# Mutating a nanobody against a homeobox protein

The target is a homeobox domain-containing protein from Acanthoscelides obtectus.

Target sequence: MVLIYVSAPKTSNRRSRKPGLDRKPRQAYSAKQLERLETEFKLDKYLSVSKRMELSKALNLTEVQIKTWFQNRRTKWKKQLTTRLIQ

Starting nanobody (both chains are numbered sequentially): DVQLVESGGGLVQAGGSLGLSCAASGTTFSNNGVGWYRQAPGKQREMVATSVDPDLILYADSAKGRFTISRDNAKNTVYLQMNSLKPEDTAVYYCNYVELINDDNILKYWGQGTQVTVSS

Predicted complex (target, then binder):
Amino acid sequence: MVLIYVSAPKTSNRRSRKPGLDRKPRQAYSAKQLERLETEFKLDKYLSVSKRMELSKALNLTEVQIKTWFQNRRTKWKKQLTTRLIQ
Amino acid sequence: DVQLVESGGGLVQAGGSLGLSCAASGTTFSNNGVGWYRQAPGKQREMVATSVDPDLILYADSAKGRFTISRDNAKNTVYLQMNSLKPEDTAVYYCNYVELINDDNILKYWGQGTQVTVSS
Repeated sequence: MVLIYVSAPKTSNRRSRKPGLDRKPRQAYSAKQLERLETEFKLDKYLSVSKRMELSKALNLTEVQIKTWFQNRRTKWKKQLTTRLIQ
Repeated sequence: DVQLVESGGGLVQAGGSLGLSCAASGTTFSNNGVGWYRQAPGKQREMVATSVDPDLILYADSAKGRFTISRDNAKNTVYLQMNSLKPEDTAVYYCNYVELINDDNILKYWGQGTQVTVSS
């Protein structure tokens, strides 16, 4: 069994962000919206500004919704991958 | 079609250092999982280090403090710097690229391996 040593990012900015207050954006995305978002995530787990704007128009979602979706999706992806790698 | 080519293996004395590299083609490492596994004769292949993304790196206990994984996404290359080598580090070292297919399944792509032999 392999033990994990996590090299965390240098993020200490906790003052200007109370994201816990809006951490639960349970948006009901359509199947078509989800399909496109997942497709784009497979191509690039991090959005450029231009791609975020493109997706915003194409999916009729705000850029904040898309940014948040990708952030949440990366967190899920890291957990999924870590779980499979430890097994 | 993904191909991984390791290099940098060889014979080194205990306490020495060795740097491995792995170049990929047919995919981009970008923000996907890439790493190093090793297999000694008669043993199971085991993870040594994996960079899940730039912010999350996993090390085996046996590697922690001695080995450093890094990646250069522009060159599509992952590296393993190995210091303070011990005879028990002797193994074939494999480059690994990991793709999450869906919520439950991953694909692991392997290189051909490079031999590291640490003499006492």

The structures and binding effects below, however believable, are computed predictions and have not been measured.

## Asp55 to Val

Mutating the nanobody's Asp55 to Val, in CDR2, gives a predicted loss. A negative charge gives way to a small hydrophobic branch, but neither version docks convincingly, so contacts cannot explain the result. The starting sequence remains the template, the best design so far, on which each new one is built.

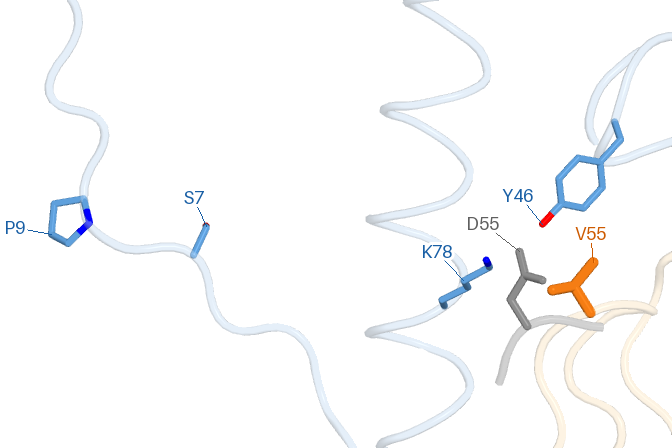
Asp55 to Val, with the old side chain in gray, the new one in orange, and target Ser7, Pro9, Tyr46 and Lys78 in blue. The close-ups each come from a single predicted structure, whose polar contacts are dashed; the description keeps to bonds found in a majority of the models.

## Asn31 to Ile

Asn31 to Ile, in CDR1, also ranks worse. Isoleucine cannot make the side-chain hydrogen bonds that asparagine can, though without a reliable pose it is unclear whether that matters. Asn31 stays.

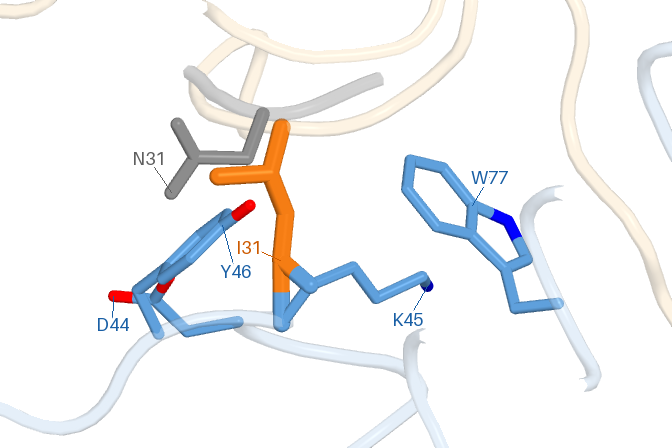
Asn31 to Ile near target Asp44, Lys45, Tyr46 and Trp77.

## Thr28 to Asn

With Thr28 to Asn, in CDR1, the nanobody is predicted to bind more tightly. It now settles into a credible pose, yet Asn28 has no consistent contact with the target. The effect may be indirect, perhaps through the shape of the loop. This design becomes the template.

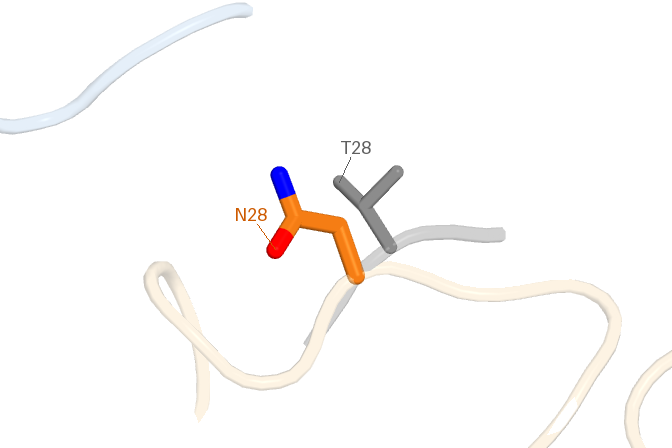
Thr28 to Asn, with no target residue close enough to draw.

## Gly33 to Tyr

Gly33 to Tyr, in CDR1, brings a large predicted loss. The glycine just grazes the target's Leu81, and with tyrosine there the complex has no dependable pose. There is probably no room for a ring against this helix, so glycine is kept.

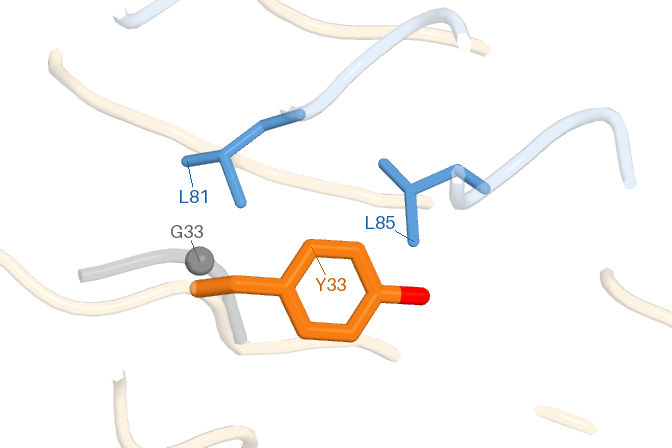
Gly33 to Tyr beside target Leu81 and Leu85.

## Pro54 to Phe and Ile106 to Leu

Pro54 to Phe in CDR2, combined with Ile106 to Leu in CDR3, comes out ahead in the prediction. Pro54 had no lasting contact, whereas Phe54 rests against the target's Tyr46. Leu106 keeps isoleucine's contact with target Arg84 and also reaches Leu85. Meanwhile, the nanobody's Asp53 gains packing against Tyr46, and its Asp55 forms a salt bridge with target Lys78.

Pairing ring with ring and leucine with leucine plausibly buries more hydrophobic surface, though the credit cannot be divided between the mutations. Both enter the template.

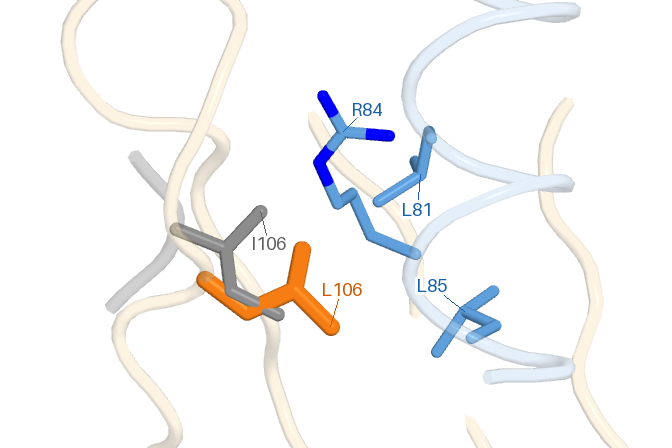
Ile106 to Leu near target Leu81, Arg84 and Leu85, with the old binder laid onto the new pose.

## Ile57 to Leu

Ile57 to Leu, in CDR2, leaves the prediction about level. Ile57 makes a backbone-to-backbone hydrogen bond with target Val6, while Leu57 leans on Ser7 instead. The nanobody's Leu100 also loses contact with target Trp77. With no net benefit, the template keeps Ile57.

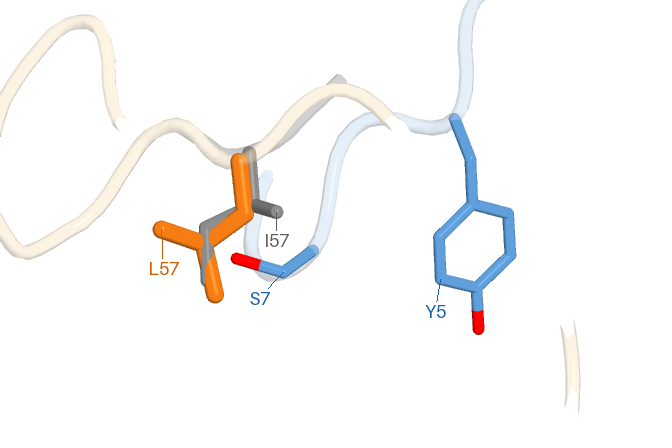
Ile57 to Leu beside target Tyr5 and Ser7.

## Ser30 to Ala and Asp53 to Tyr

Ser30 to Ala in CDR1, together with Asp53 to Tyr in CDR2, makes a much poorer predicted binder, and no reliable pose survives. Ser30 had no regular partner. Asp53, however, hydrogen-bonds to target Tyr46, forms a salt bridge with Lys78, and nestles against both of them and Trp77. Replacing it with a bulky neutral ring is the likelier cause, although this design cannot separate the two mutations. Neither is kept.

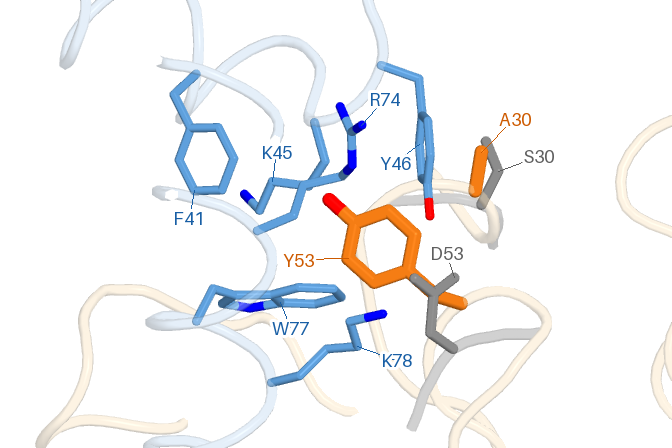
Ser30 to Ala and Asp53 to Tyr, laid onto the earlier pose, with target residues including Tyr46, Trp77 and Lys78.

## Leu56 to Val and Ile57 to Tyr

The CDR2 pair Leu56 to Val and Ile57 to Tyr ranks about the same as the template. Leu56 sits against target Val6 and Lys78, while the shorter valine only brushes these and their surroundings. Tyr57 packs against target Tyr5, and the backbone hydrogen bond moves there from Val6. The nanobody's Asn31 also picks up contact with target Asp44. Gains and losses may cancel, and the template is unchanged.

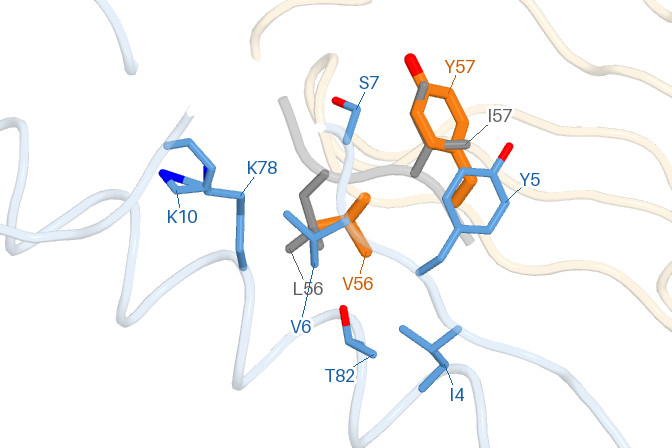
Leu56 to Val and Ile57 to Tyr, with target residues including Tyr5, Val6, Lys78 and Thr82.

## Asp53 to Trp

Asp53 to Trp, made alone, ranks far worse and leaves no trustworthy pose. Changing this position is therefore enough to undo the modelled complex. Like tyrosine, tryptophan is large and uncharged, which suggests that the site by target Tyr46 and Lys78 needs a compact acidic group. Asp53 stays.

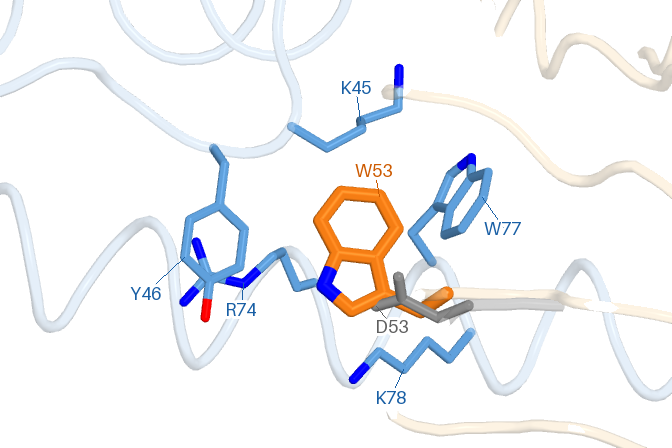
Asp53 to Trp among target Lys45, Tyr46, Arg74, Trp77 and Lys78.

## Leu106 to Phe

After Leu106 to Phe, the design is predicted to bind more weakly. Phe106 still touches target Arg84 but no longer Leu85, and the pose shifts. The nanobody's Tyr37 gains hydrogen bonds to the backbone of target Leu85 and Gln87, and its Val98 meets Arg84.

In exchange, CDR3 gives up Leu100's contact with target Trp77, Asp103's with Gln80, and Asp104's backbone hydrogen bond to Arg84. The larger ring seems to unseat the loop, so Leu106 is retained.

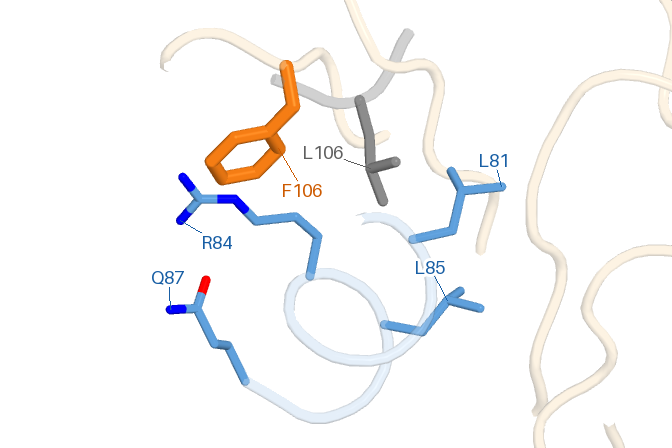
Leu106 to Phe near target Leu81, Arg84, Leu85 and Gln87.

## Gly33 to Met

Gly33 to Met falls far behind in the prediction. Glycine lies lightly against target Trp77 and Leu81, and with methionine the docking becomes uncertain. Even a flexible hydrophobic chain appears too large for this gap, and the mutation is dropped.

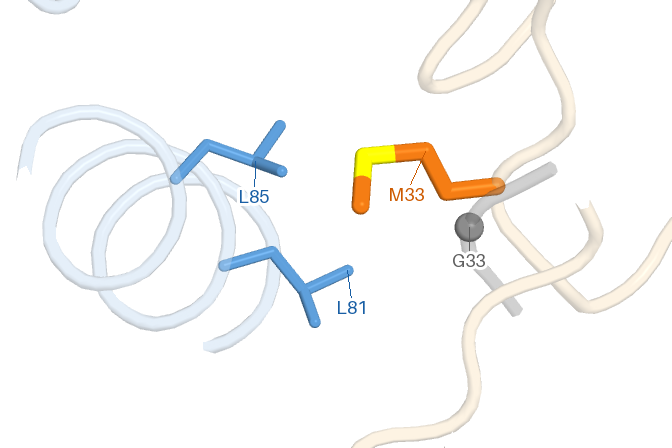
Gly33 to Met beside target Leu81 and Leu85.

## Thr50 to Ser

Thr50 to Ser, in CDR2, is a predicted loss. Both residues make only glancing contact with target Leu85, so the contacts offer little explanation. Threonine's extra methyl group may help fill the space or steady the strand. The template keeps it.

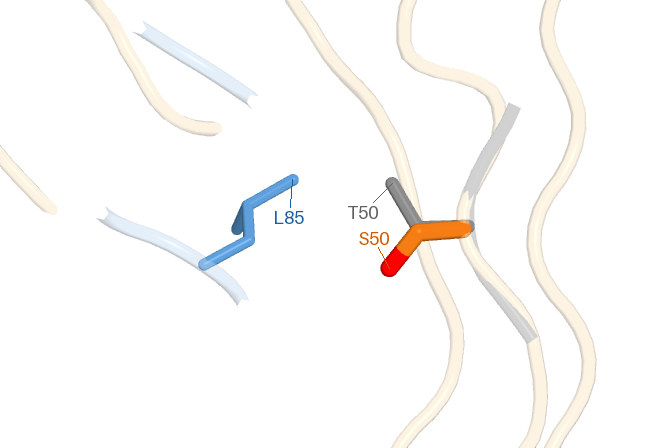
Thr50 to Ser next to target Leu85.

## Asn31 to Ser and Leu100 to Ile

Combining Asn31 to Ser with Leu100 to Ile, in CDR3, produces a large predicted loss and no convincing pose. Asn31 had hydrogen-bonded to the backbone of target Leu43 and Lys45 and rested on Lys45. Leu100 had packed against Trp77, Gln80 and Leu81 on the target helix. Serine may be too short, or isoleucine may branch in the wrong place, and either could be responsible. Both are discarded.

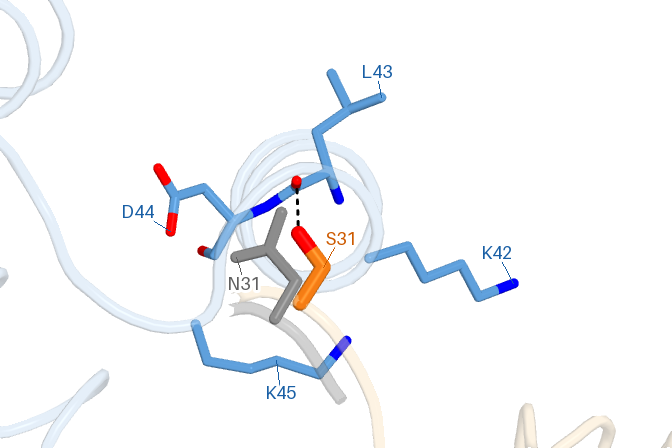
Asn31 to Ser beside target Lys42, Leu43, Asp44 and Lys45.

## Leu58 to Met

Leu58 to Met, in CDR2, yields a poorer predicted binder. Leucine contacts target Tyr5 and Thr82, and methionine trades these for Leu85. The branched, less flexible leucine may fit this spot better, and it stays.

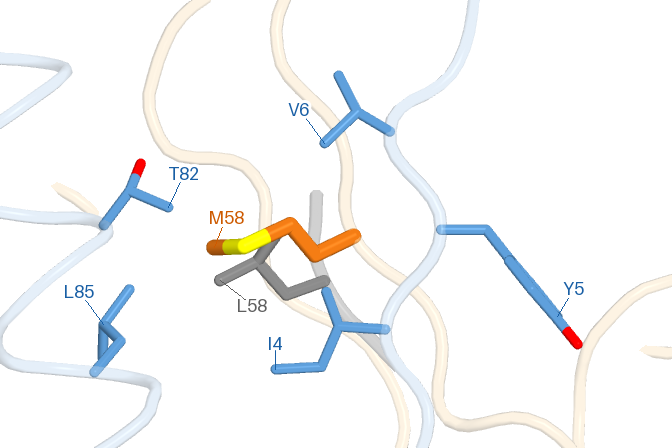
Leu58 to Met, with target residues including Tyr5, Thr82 and Leu85.

## Gly33 to Lys

Gly33 to Lys ranks far worse, again without a reliable pose. Aromatic, flexible hydrophobic and charged replacements have now all had this effect. The simplest reading is that target Trp77 and Leu81 come too close for a large side chain, though the backbone may also need glycine's flexibility. Gly33 remains.

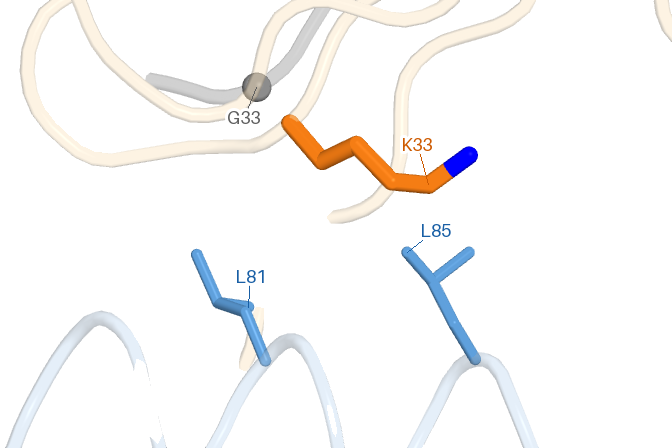
Gly33 to Lys beside target Leu81 and Leu85.

## Ser30 to Arg

Ser30 to Arg delivers a predicted gain. Serine had no stable contact, but the long, positively charged arginine reaches target Asp44 and forms a salt bridge. The nanobody's neighboring Asn31 now hydrogen-bonds to Asp44 and packs against it too. Matching this acidic residue probably secures CDR1 to the target loop, and Arg30 joins the template.

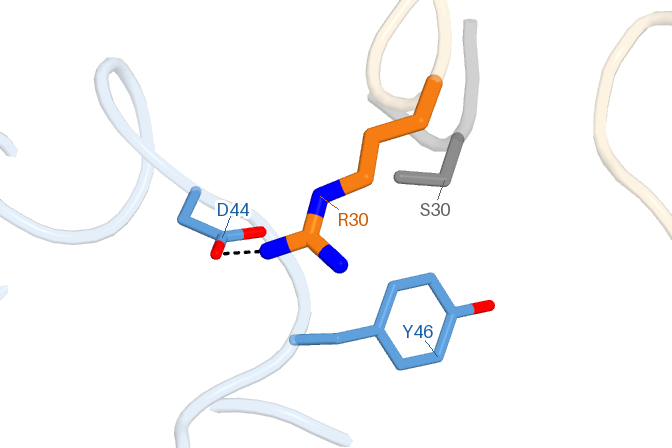
Ser30 to Arg near target Asp44 and Tyr46.

## Leu100 to Ser

Leu100 to Ser comes out behind in the prediction. The small polar serine loses leucine's hold on target Trp77, Gln80 and Leu81, and the nanobody's Ile101 takes over those contacts. That rearrangement appears costly: Met47 and Val98 on the nanobody let go of target Leu85, and Asn31 loses its hydrogen bond to Asp44. Leu100 is kept.

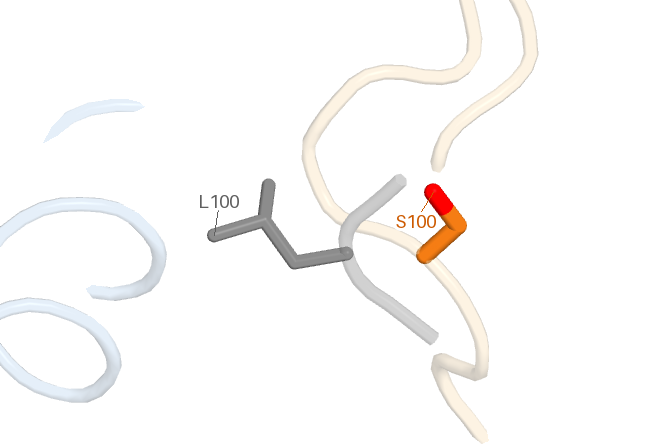
Leu100 to Ser, with the old binder laid onto the new pose and no target residue close enough to draw.

## Asn28 to Thr

Asn28 to Thr, which restores the starting residue, ranks worse. Neither side chain touches the target consistently, so contacts do not explain the preference. It does agree with the earlier result at this position, and Asn28 stays.

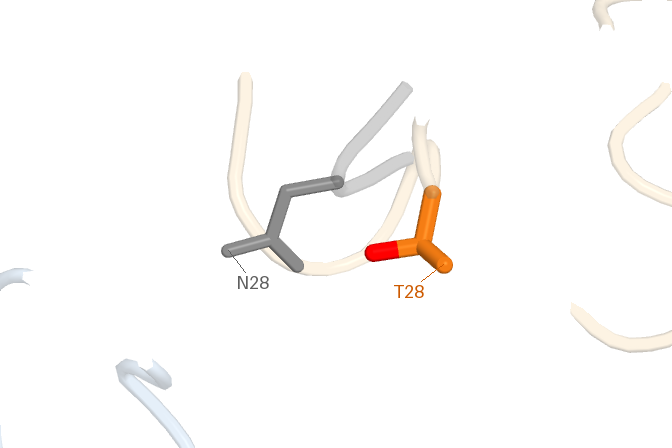
Asn28 to Thr, with the old binder laid onto the new pose and no target residue near enough to show.

## The best design

The best design carries Thr28 to Asn, Ser30 to Arg, Pro54 to Phe and Ile106 to Leu. It ranks far better than the start, with moderate confidence in its predicted interface.

Final sequence: DVQLVESGGGLVQAGGSLGLSCAASGTNFRNNGVGWYRQAPGKQREMVATSVDFDLILYADSAKGRFTISRDNAKNTVYLQMNSLKPEDTAVYYCNYVELINDDNLLKYWGQGTQVTVSS

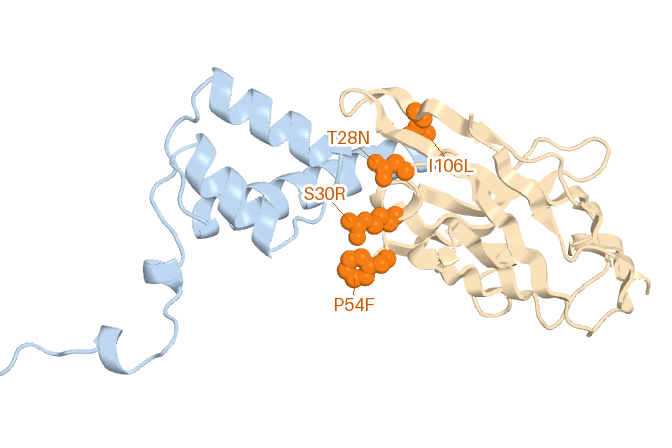
The final complex, with the target in pale blue, the nanobody in pale orange, and side chains that differ from the start as orange spheres.

## What this target wants

Along the target helix from Trp77 to Leu85, the predictions favor aliphatic packing. The nanobody's Leu100 covers Trp77, Gln80 and Leu81, and its Leu106 covers Arg84 and Leu85. Met47, Thr50, Val52, Leu56, Leu58 and Val98 complete this surface.

Around that patch, the predictions favor complementary charges. The nanobody's Asp53 and Asp55 pair with target Lys78, Asp103 with Arg73, and Asp104 with Arg84, though the last two aspartates were never varied. On the target loop, Asp44 suits a long basic side chain at binder position 30 and a hydrogen-bonding asparagine at 31. Target Tyr46 takes a hydrogen bond from Asp53 and an aromatic neighbor in Phe54.

The clearest things to avoid in the binder are large side chains at 33 and aromatic ones at 53. The predictions also disfavor serine at 50 or 100, methionine at 58 and phenylalanine at 106. Position 57 appears more tolerant, while position 28 prefers asparagine to threonine despite making no steady contact.